# Side-chain swaps in a minibinder against a probable glutathione S-transferase

Target, a probable glutathione S-transferase from Pseudomonadota: MKQTEEGMLTLFYSPGACSLASHIALAESGLPYQAVRINTKNGDNCTPGYLRINRWGKVPALALEAGEVITEGTAIMTHVADSVPDRVLLPAPGTLDRAKAMEWMAFLASAVHPAFRTMFRAERVAGDSEQAIKNVREHGITALAEALEEAEHRASPSRFLVSDAFTLCDSYLTVFFLWSLRVPLKEKLPPIPRCAAVARQVLSRPTVKAVLAVEGIEP

Starting binder, 63 residues: SILSELKGEFEYLHVQLKRGIGRAIREAKKSGKNSEEIIAELKELRREVDKIFMEVIRKYFDP

The two are predicted to dock like this:
Amino acid sequence: MKQTEEGMLTLFYSPGACSLASHIALAESGLPYQAVRINTKNGDNCTPGYLRINRWGKVPALALEAGEVITEGTAIMTHVADSVPDRVLLPAPGTLDRAKAMEWMAFLASAVHPAFRTMFRAERVAGDSEQAIKNVREHGITALAEALEEAEHRASPSRFLVSDAFTLCDSYLTVFFLWSLRVPLKEKLPPIPRCAAVARQVLSRPTVKAVLAVEGIEP
Amino acid sequence: SILSELKGEFEYLHVQLKRGIGRAIREAKKSGKNSEEIIAELKELRREVDKIFMEVIRKYFDP
């Protein structure tokens, strides 16, 4: 008998934010969970109550059934995958494929995500000057283009990023693919057909479609 | 906003209750004797806490 009778996991997420990757991970896992919306546009992530849950004030945050909180999307996804090893959401620990999955996770988290954040939150780099914001965006789109070109170069011509089977790396990339369709200055981005093909495979999954519907996202 | 602050306090209370129940379960496991029924009751309490908190969030904070 599986441990499905234990208490709920609670994911704190914001619609369309990077927390979407953790939301997909939970839905694909079959683990019992609740999703609690933290509307970052309304400042929900900055209230004293939320900051006591996650002092960094970001989403995602995952409260486990015993109340321990994990932050950082890659850590959450890894924990979820390893909680349901029979689902093979990531390759088994200690294998080369697991190392390649973690390489992808690290690249997405450390190179791709910050390049998008600069574009979406240019005022956090530039302050409130309109000219400084414009300058940050003009330079930032070059860095984002380079990060996406590298993602495209690393992407295999196979169906998915690590192997011929879906992993959470693919859903994480898919979040950034969706962002590339709406980021400021997106017309300056290079074509990323391999990444797009992976993302479209992920978006076709019924589980992913259900998560997008819950978050109110039209792909 | 005041509504966002109240929601945040409510969410924090939920996490803290789960932590308290989790500590109680860990202590019961350490006892080793005749603890299985108590552990099952505590796990059920945790499920009910999750349900109640989620219902309140949906009703009052996420319309």

The site on the target combined strand residues, including T10, F12, V36 and R37, with a helical region spanning D44 to I53, the N-terminal segment and the loop at E65 and A66. All structures and outcomes here were computed, and no binding was measured. Each candidate was made from, and compared with, the best design so far, called the baseline. The first baseline, the two-helix starting binder, could not be placed reliably on the target.

## S4→Y

Binder S4, in helix 1, had no assignable contacts. When S4→Y was introduced, predicted binding declined. The candidate also lacked a reliable placement, leaving the loss unexplained, and was dropped.

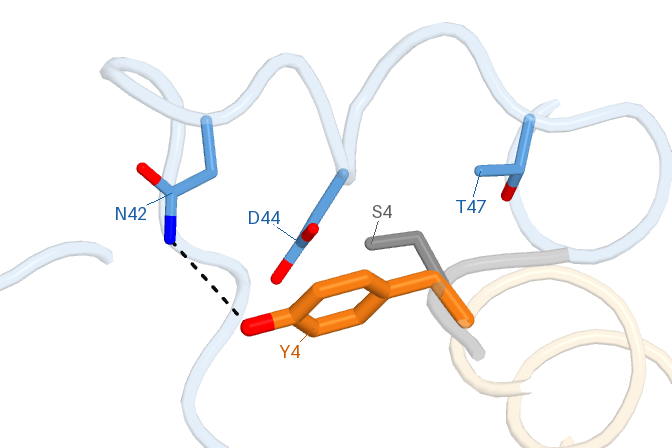
Binder S4→Y with target N42, D44 and T47, showing the old side chain in gray, the new one in orange and target residues in blue. Here and below, any dashes link polar atoms that lie close in one sampled model; the description keeps to bonds found in a majority of the models.

## D50→S

Binder D50, in helix 2, likewise had no defined partner. D50→S was scored as a probable loss in predicted affinity. No dependable pose emerged to show why, and D50 stayed.

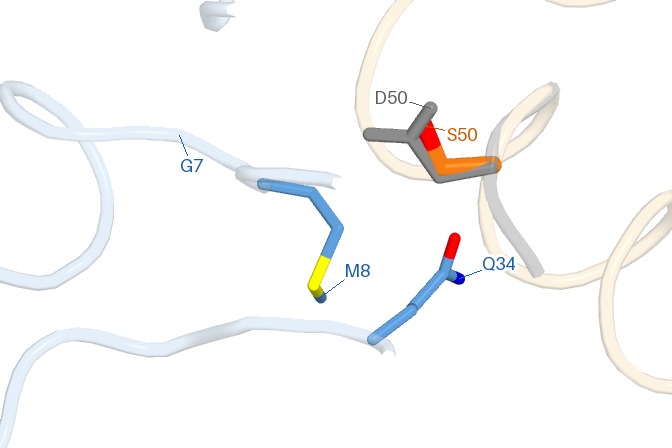
Binder D50→S with target G7, M8 and Q34.

## R47→M

Binder R47 lay a turn earlier in helix 2, its contacts also unknown. R47→M yielded a binder expected to grip about as firmly as the baseline. Its placement remained uncertain, and the swap was not kept.

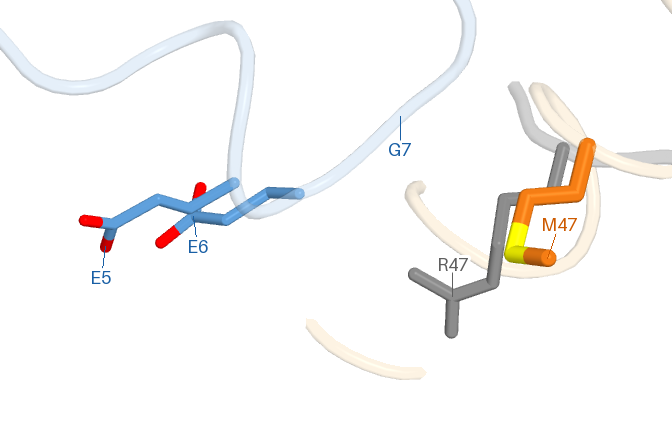
Binder R47→M with target E5, E6 and G7.

## V15→I

Binder V15, in helix 1 and without established contacts, was altered to isoleucine. The modelled grip tightened, and the candidate became the baseline. The binder now had a defined pose, with I15 against target F12, I53, A63 and G67. The extra carbon probably filled this hydrophobic patch better than valine could.

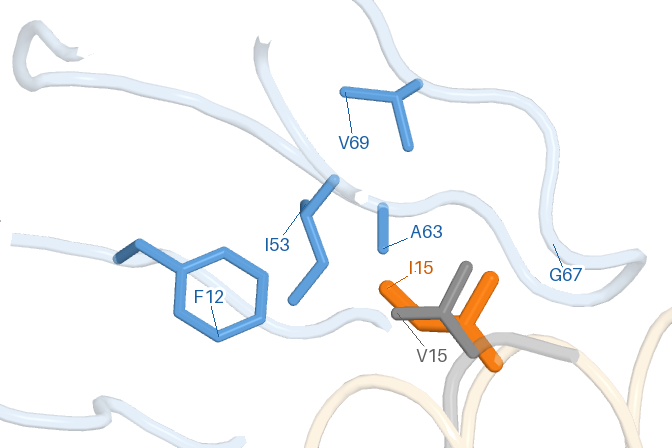
Binder V15→I with target F12, I53, A63, G67 and V69.

## E9→M

Binder E9, in helix 1, formed a salt bridge with target R52. When E9→M was introduced, predicted binding held steady, and the baseline stood. M9 only grazed target G49 and R52, but binder S4 met target D44, and binder E5 engaged target P48 and the G49 backbone. These gains may have offset the lost charge pair.

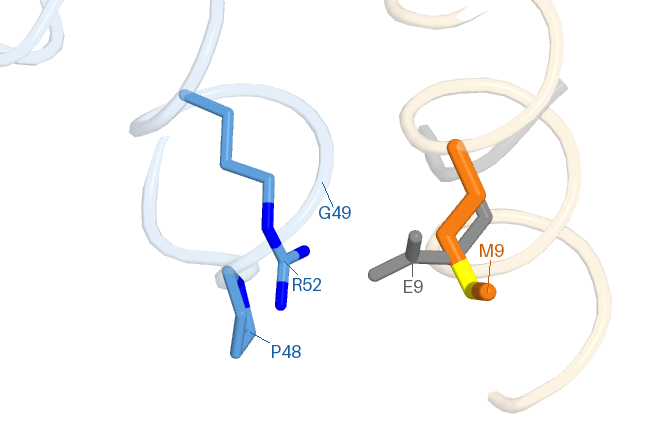
Binder E9→M with target P48, G49 and R52.

## E5→T

In the baseline, binder E5 of helix 1 only brushed target T47. E5→T probably made no real difference to computed affinity and was not kept. Threonine touched the same residue just as lightly. New contacts from binder S4 to target D44 and from binder K18 to the target E65 backbone brought no evident benefit.

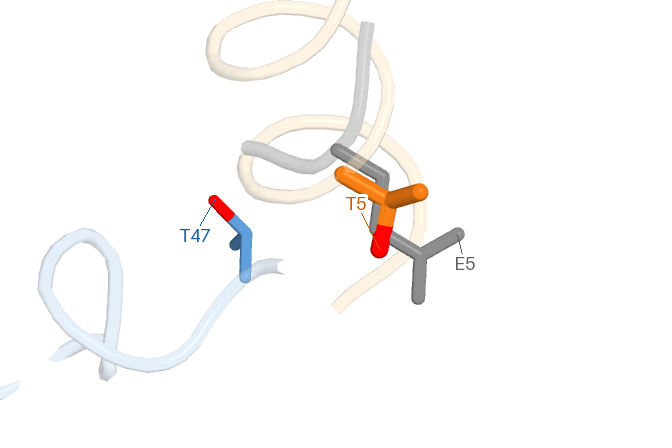
Binder E5→T with target T47.

## G22→A

Binder G22, in helix 1, made no lasting target contact. G22→A yielded a binder predicted to grip more firmly, and it was carried forward. The new methyl group rested on target A66, although binder K18 lost its packing against target E65. Alanine may have both filled a small gap and steadied the helix, which glycine tends to destabilize.

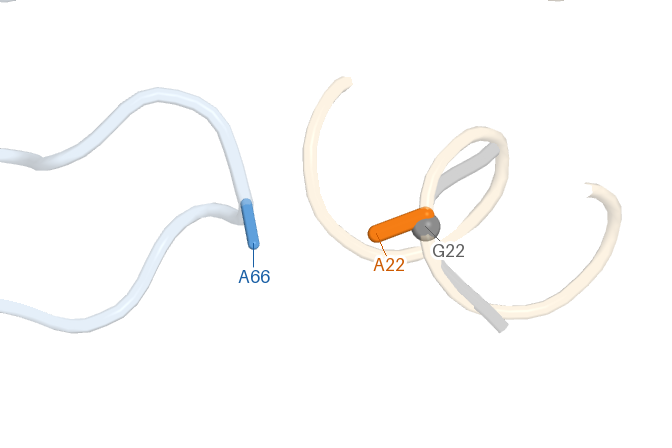
Binder G22→A with target A66.

## K43→Y

Binder K43, in helix 2 with no regular partner on the target, was altered to tyrosine. The predicted grip tightened greatly, making this the baseline. Y43 lay against target E5 and binder E9 reached target G49, while the salt bridge from binder R46 to target E65 disappeared. The broad ring probably gave helix 2 a foothold on the target's N-terminal segment.

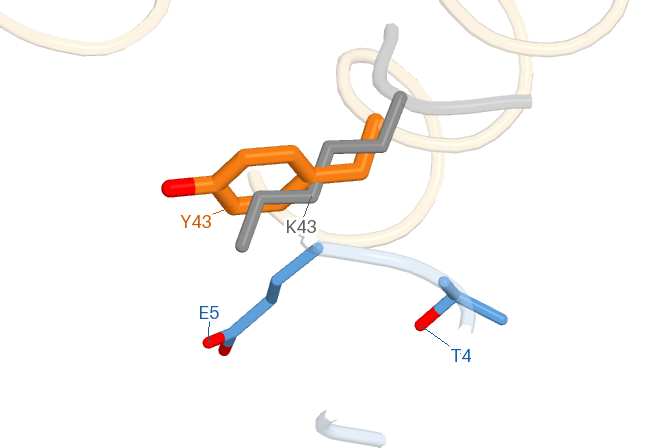
Binder K43→Y with target T4 and E5.

## K7→L

Binder K7, in helix 1, contacted target V36 and hydrogen-bonded to the target R37 backbone. With K7→L introduced, modelled binding held steady, and the baseline was unchanged. Leucine kept the V36 contact, but neither it nor binder D62 bonded to the R37 backbone. Binder K18 shifted from target G67 to L64 and E65, perhaps compensating.

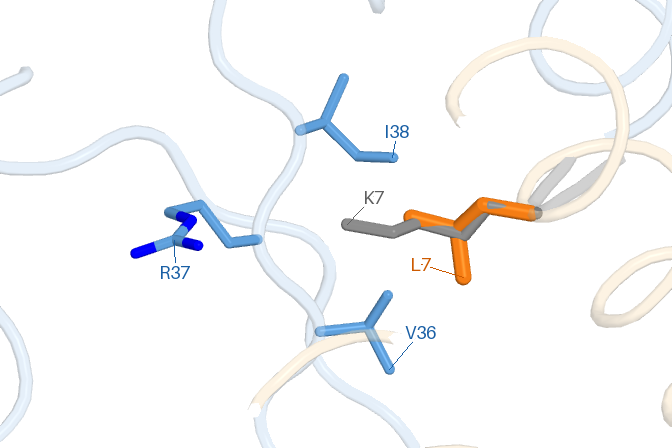
Binder K7→L with target V36, R37 and I38.

## Y43→R

Binder Y43 rested on target E5. Y43→R came out as a probable loss in predicted affinity, so tyrosine stayed. Arginine found no stable contact despite the nearby glutamate, and binder E9 left target G49, while binder R46 regained its salt bridge to target E65. With lysine and arginine both inferior, ring packing appeared to matter more here than positive charge.

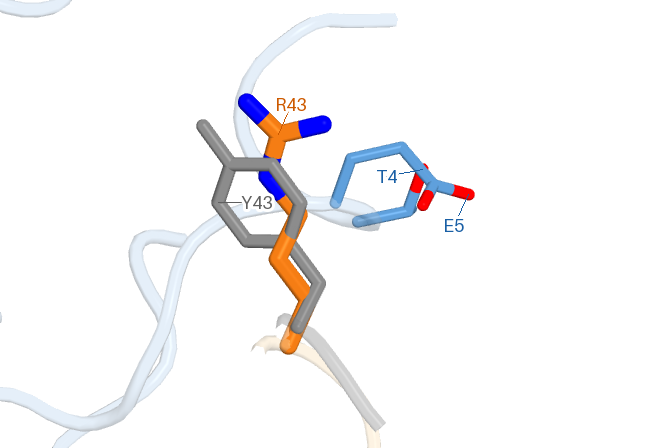
Binder Y43→R with target T4 and E5.

## I15→R

Binder I15 sat against target F12, I53, A63 and G67. I15→R yielded a binder expected to grip far less firmly, and it was discarded. The complex no longer had a reliable pose, probably because the hydrophobic patch could not accommodate a long, charged side chain.

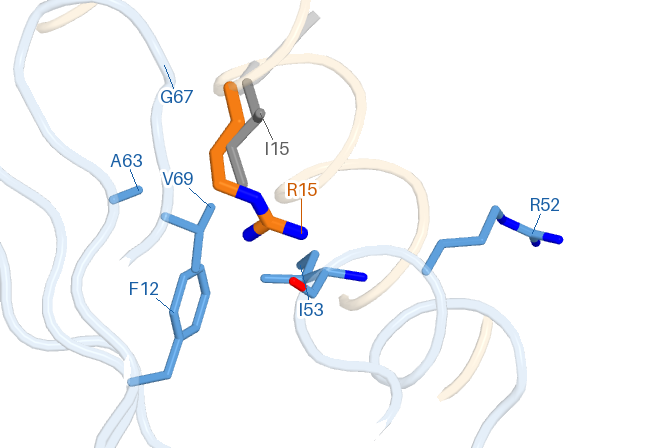
Binder I15→R, laid onto the earlier design's pose, with target F12, R52, I53, A63, G67 and V69.

## E5→F and E9→G

Binder E5 now touched target P48 and hydrogen-bonded to the G49 backbone, while binder E9 touched target G49 and paired with R52. The binder was altered by E5→F and E9→G together. Its computed grip loosened sharply, and neither swap was kept. No trustworthy pose remained. Glycine may have weakened helix 1, or phenylalanine may have fitted poorly, but the effects could not be separated.

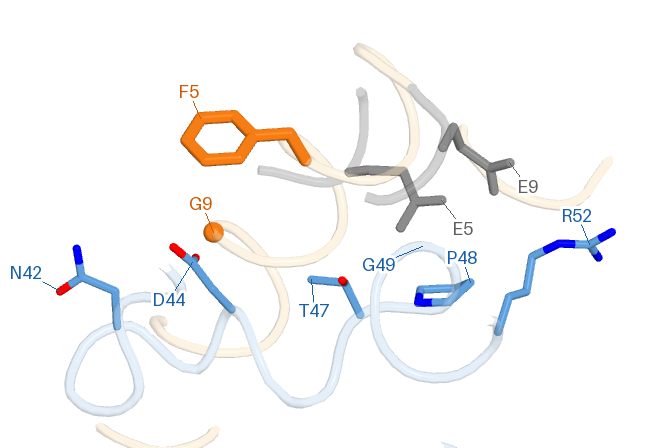
Binder E5→F and E9→G with target N42, D44, T47, P48, G49 and R52.

## I57→M

Binder I57, in helix 2, lightly touched target Q34 and V36. When I57→M was introduced, predicted binding stayed level, and isoleucine was retained. Methionine only skimmed V36, and contacts elsewhere were both gained and lost. The position seemed too peripheral to distinguish the two hydrophobic residues.

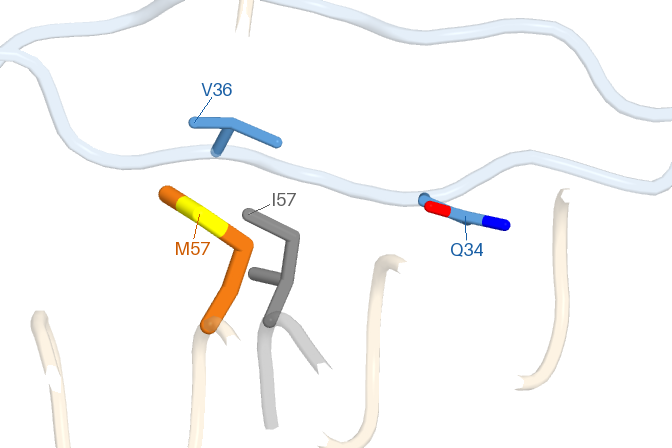
Binder I57→M with target Q34 and V36.

## E11→S

Binder E11, in helix 1, lay against target F12 and V36. E11→S read as a probable gain in computed affinity and joined the baseline. Serine kept the F12 contact, binder I57 settled on V36, and binder K18 moved from target G67 to L64 and E65. Removing a carboxylate from a nonpolar surface probably lowered the cost of shedding water there.

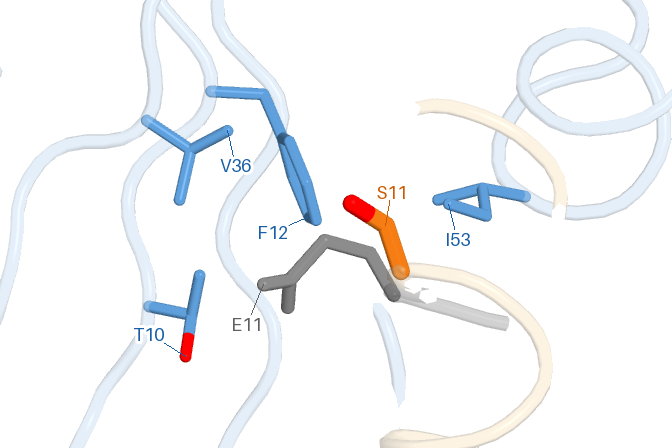
Binder E11→S with target T10, F12, V36 and I53.

## D62→E

Binder D62, in the C-terminal loop, contacted target R37 and hydrogen-bonded to its backbone. D62→E yielded a binder modelled to hold on about as firmly, and it was not adopted. Glutamate preserved both interactions, suggesting that either acidic side chain fitted.

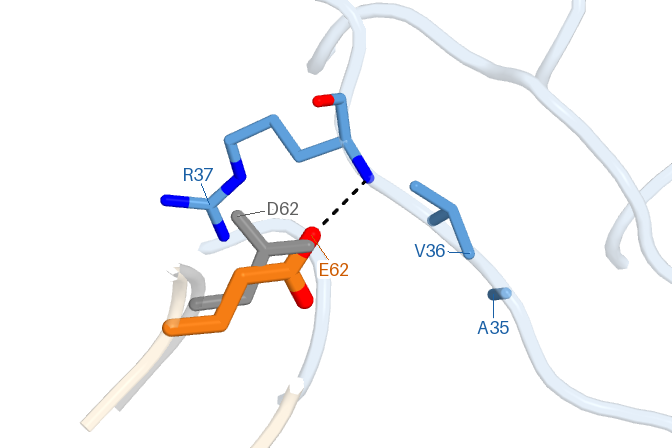
Binder D62→E with target A35, V36 and R37.

## E9→Q

Binder E9, still salt-bridged to target R52, was altered to glutamine. The expected grip remained much as it was, and E9 stayed. Q9 lay against target G49 without the bridge, while binder E5 engaged target P48 and G49. As with methionine, the charge pair appeared replaceable.

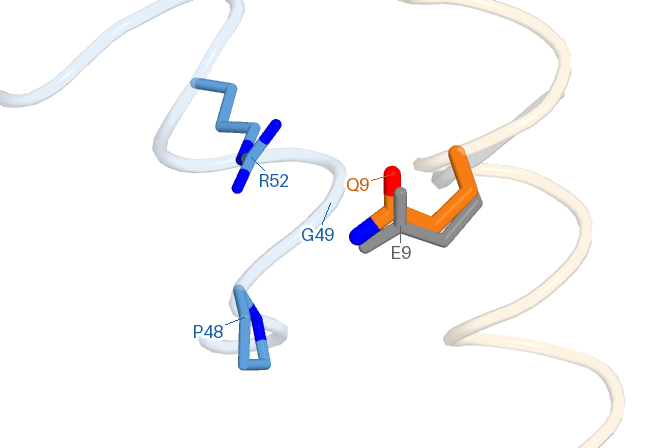
Binder E9→Q with target P48, G49 and R52.

## E44→Q

Binder E44, in helix 2, had no persistent target contact. When E44→Q was introduced, predicted binding held steady, and the baseline stood. Glutamine found no partner either, consistent with a position outside the interface.

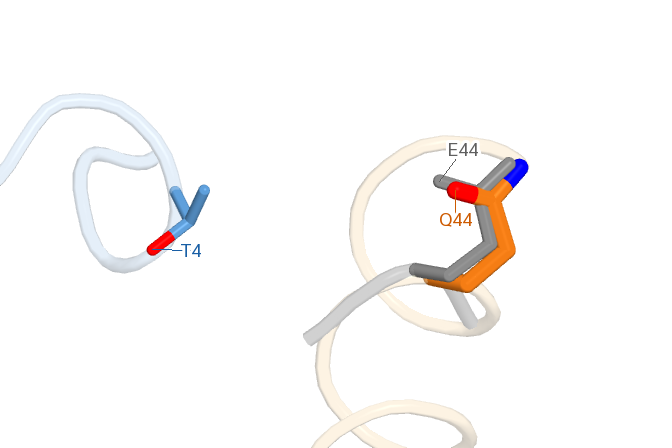
Binder E44→Q with target T4.

## K7→L and H14→F

Binder K7 touched target V36, bonded to the R37 backbone and now formed a salt bridge with target D44. Binder H14, also in helix 1, grazed target T10. K7→L with H14→F gave a probable gain in predicted affinity, and both were kept.

L7 packed against target I38 and D44, and F14 against target T10. Binder F61 gained a backbone hydrogen bond to target R37, while binder I15 drew away from target A63 and G67. The earlier neutral result for K7→L suggested a contribution from the more hydrophobic ring at position 14. However, the baseline had since changed and H14→F was never tested alone, so the gain was assigned to the pair.

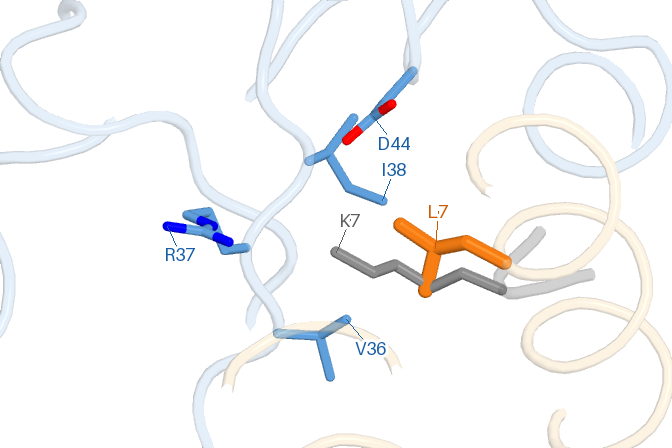
Binder K7→L with target V36, R37, I38 and D44.

## K7→L, S11, F14, I15, A22 and Y43 in combination

The best design overall carried K7→L, E11→S, H14→F, V15→I, G22→A and K43→Y. It had a confidently modelled interface and was predicted to bind far better than the starting binder.

Final sequence: SILSELLGEFSYLFIQLKRGIARAIREAKKSGKNSEEIIAELYELRREVDKIFMEVIRKYFDP

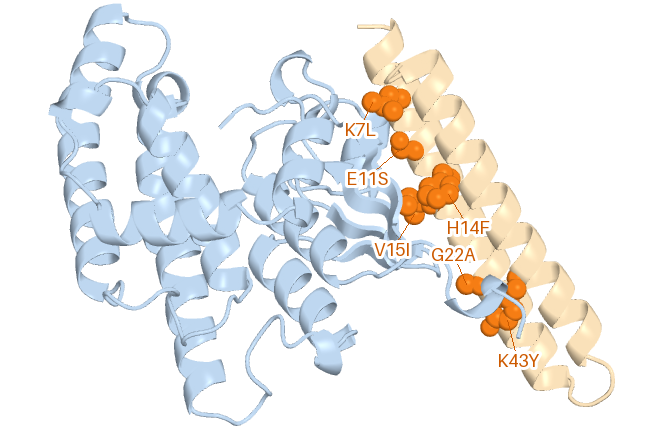
The final complex, with the target in pale blue, the binder in pale orange and side chains that differ from the start as orange spheres.

## What the predictions favored

The predictions favored a largely uncharged face on binder helix 1, centered on target F12 and I53. Isoleucine at binder position 15 covered that patch, serine at 11 suited it better than glutamate, and alanine at 22 met target A66. Leucine at 7 and phenylalanine at 14 were favored as a pair. On helix 2, tyrosine at 43 was preferred against target T4 and E5.

Binder Y12, K18, R19, R46, F53, M54 and F61 also contacted the target but were never varied. Binder position 9 tolerated methionine or glutamine, 57 methionine and 62 glutamate, all without benefit.

The changes to avoid were arginine at binder position 15, a basic residue at 43, and phenylalanine at 5 combined with glycine at 9. Tyrosine at 4 and serine at 50 were also disfavored, although both were tested before the binder had a defined pose.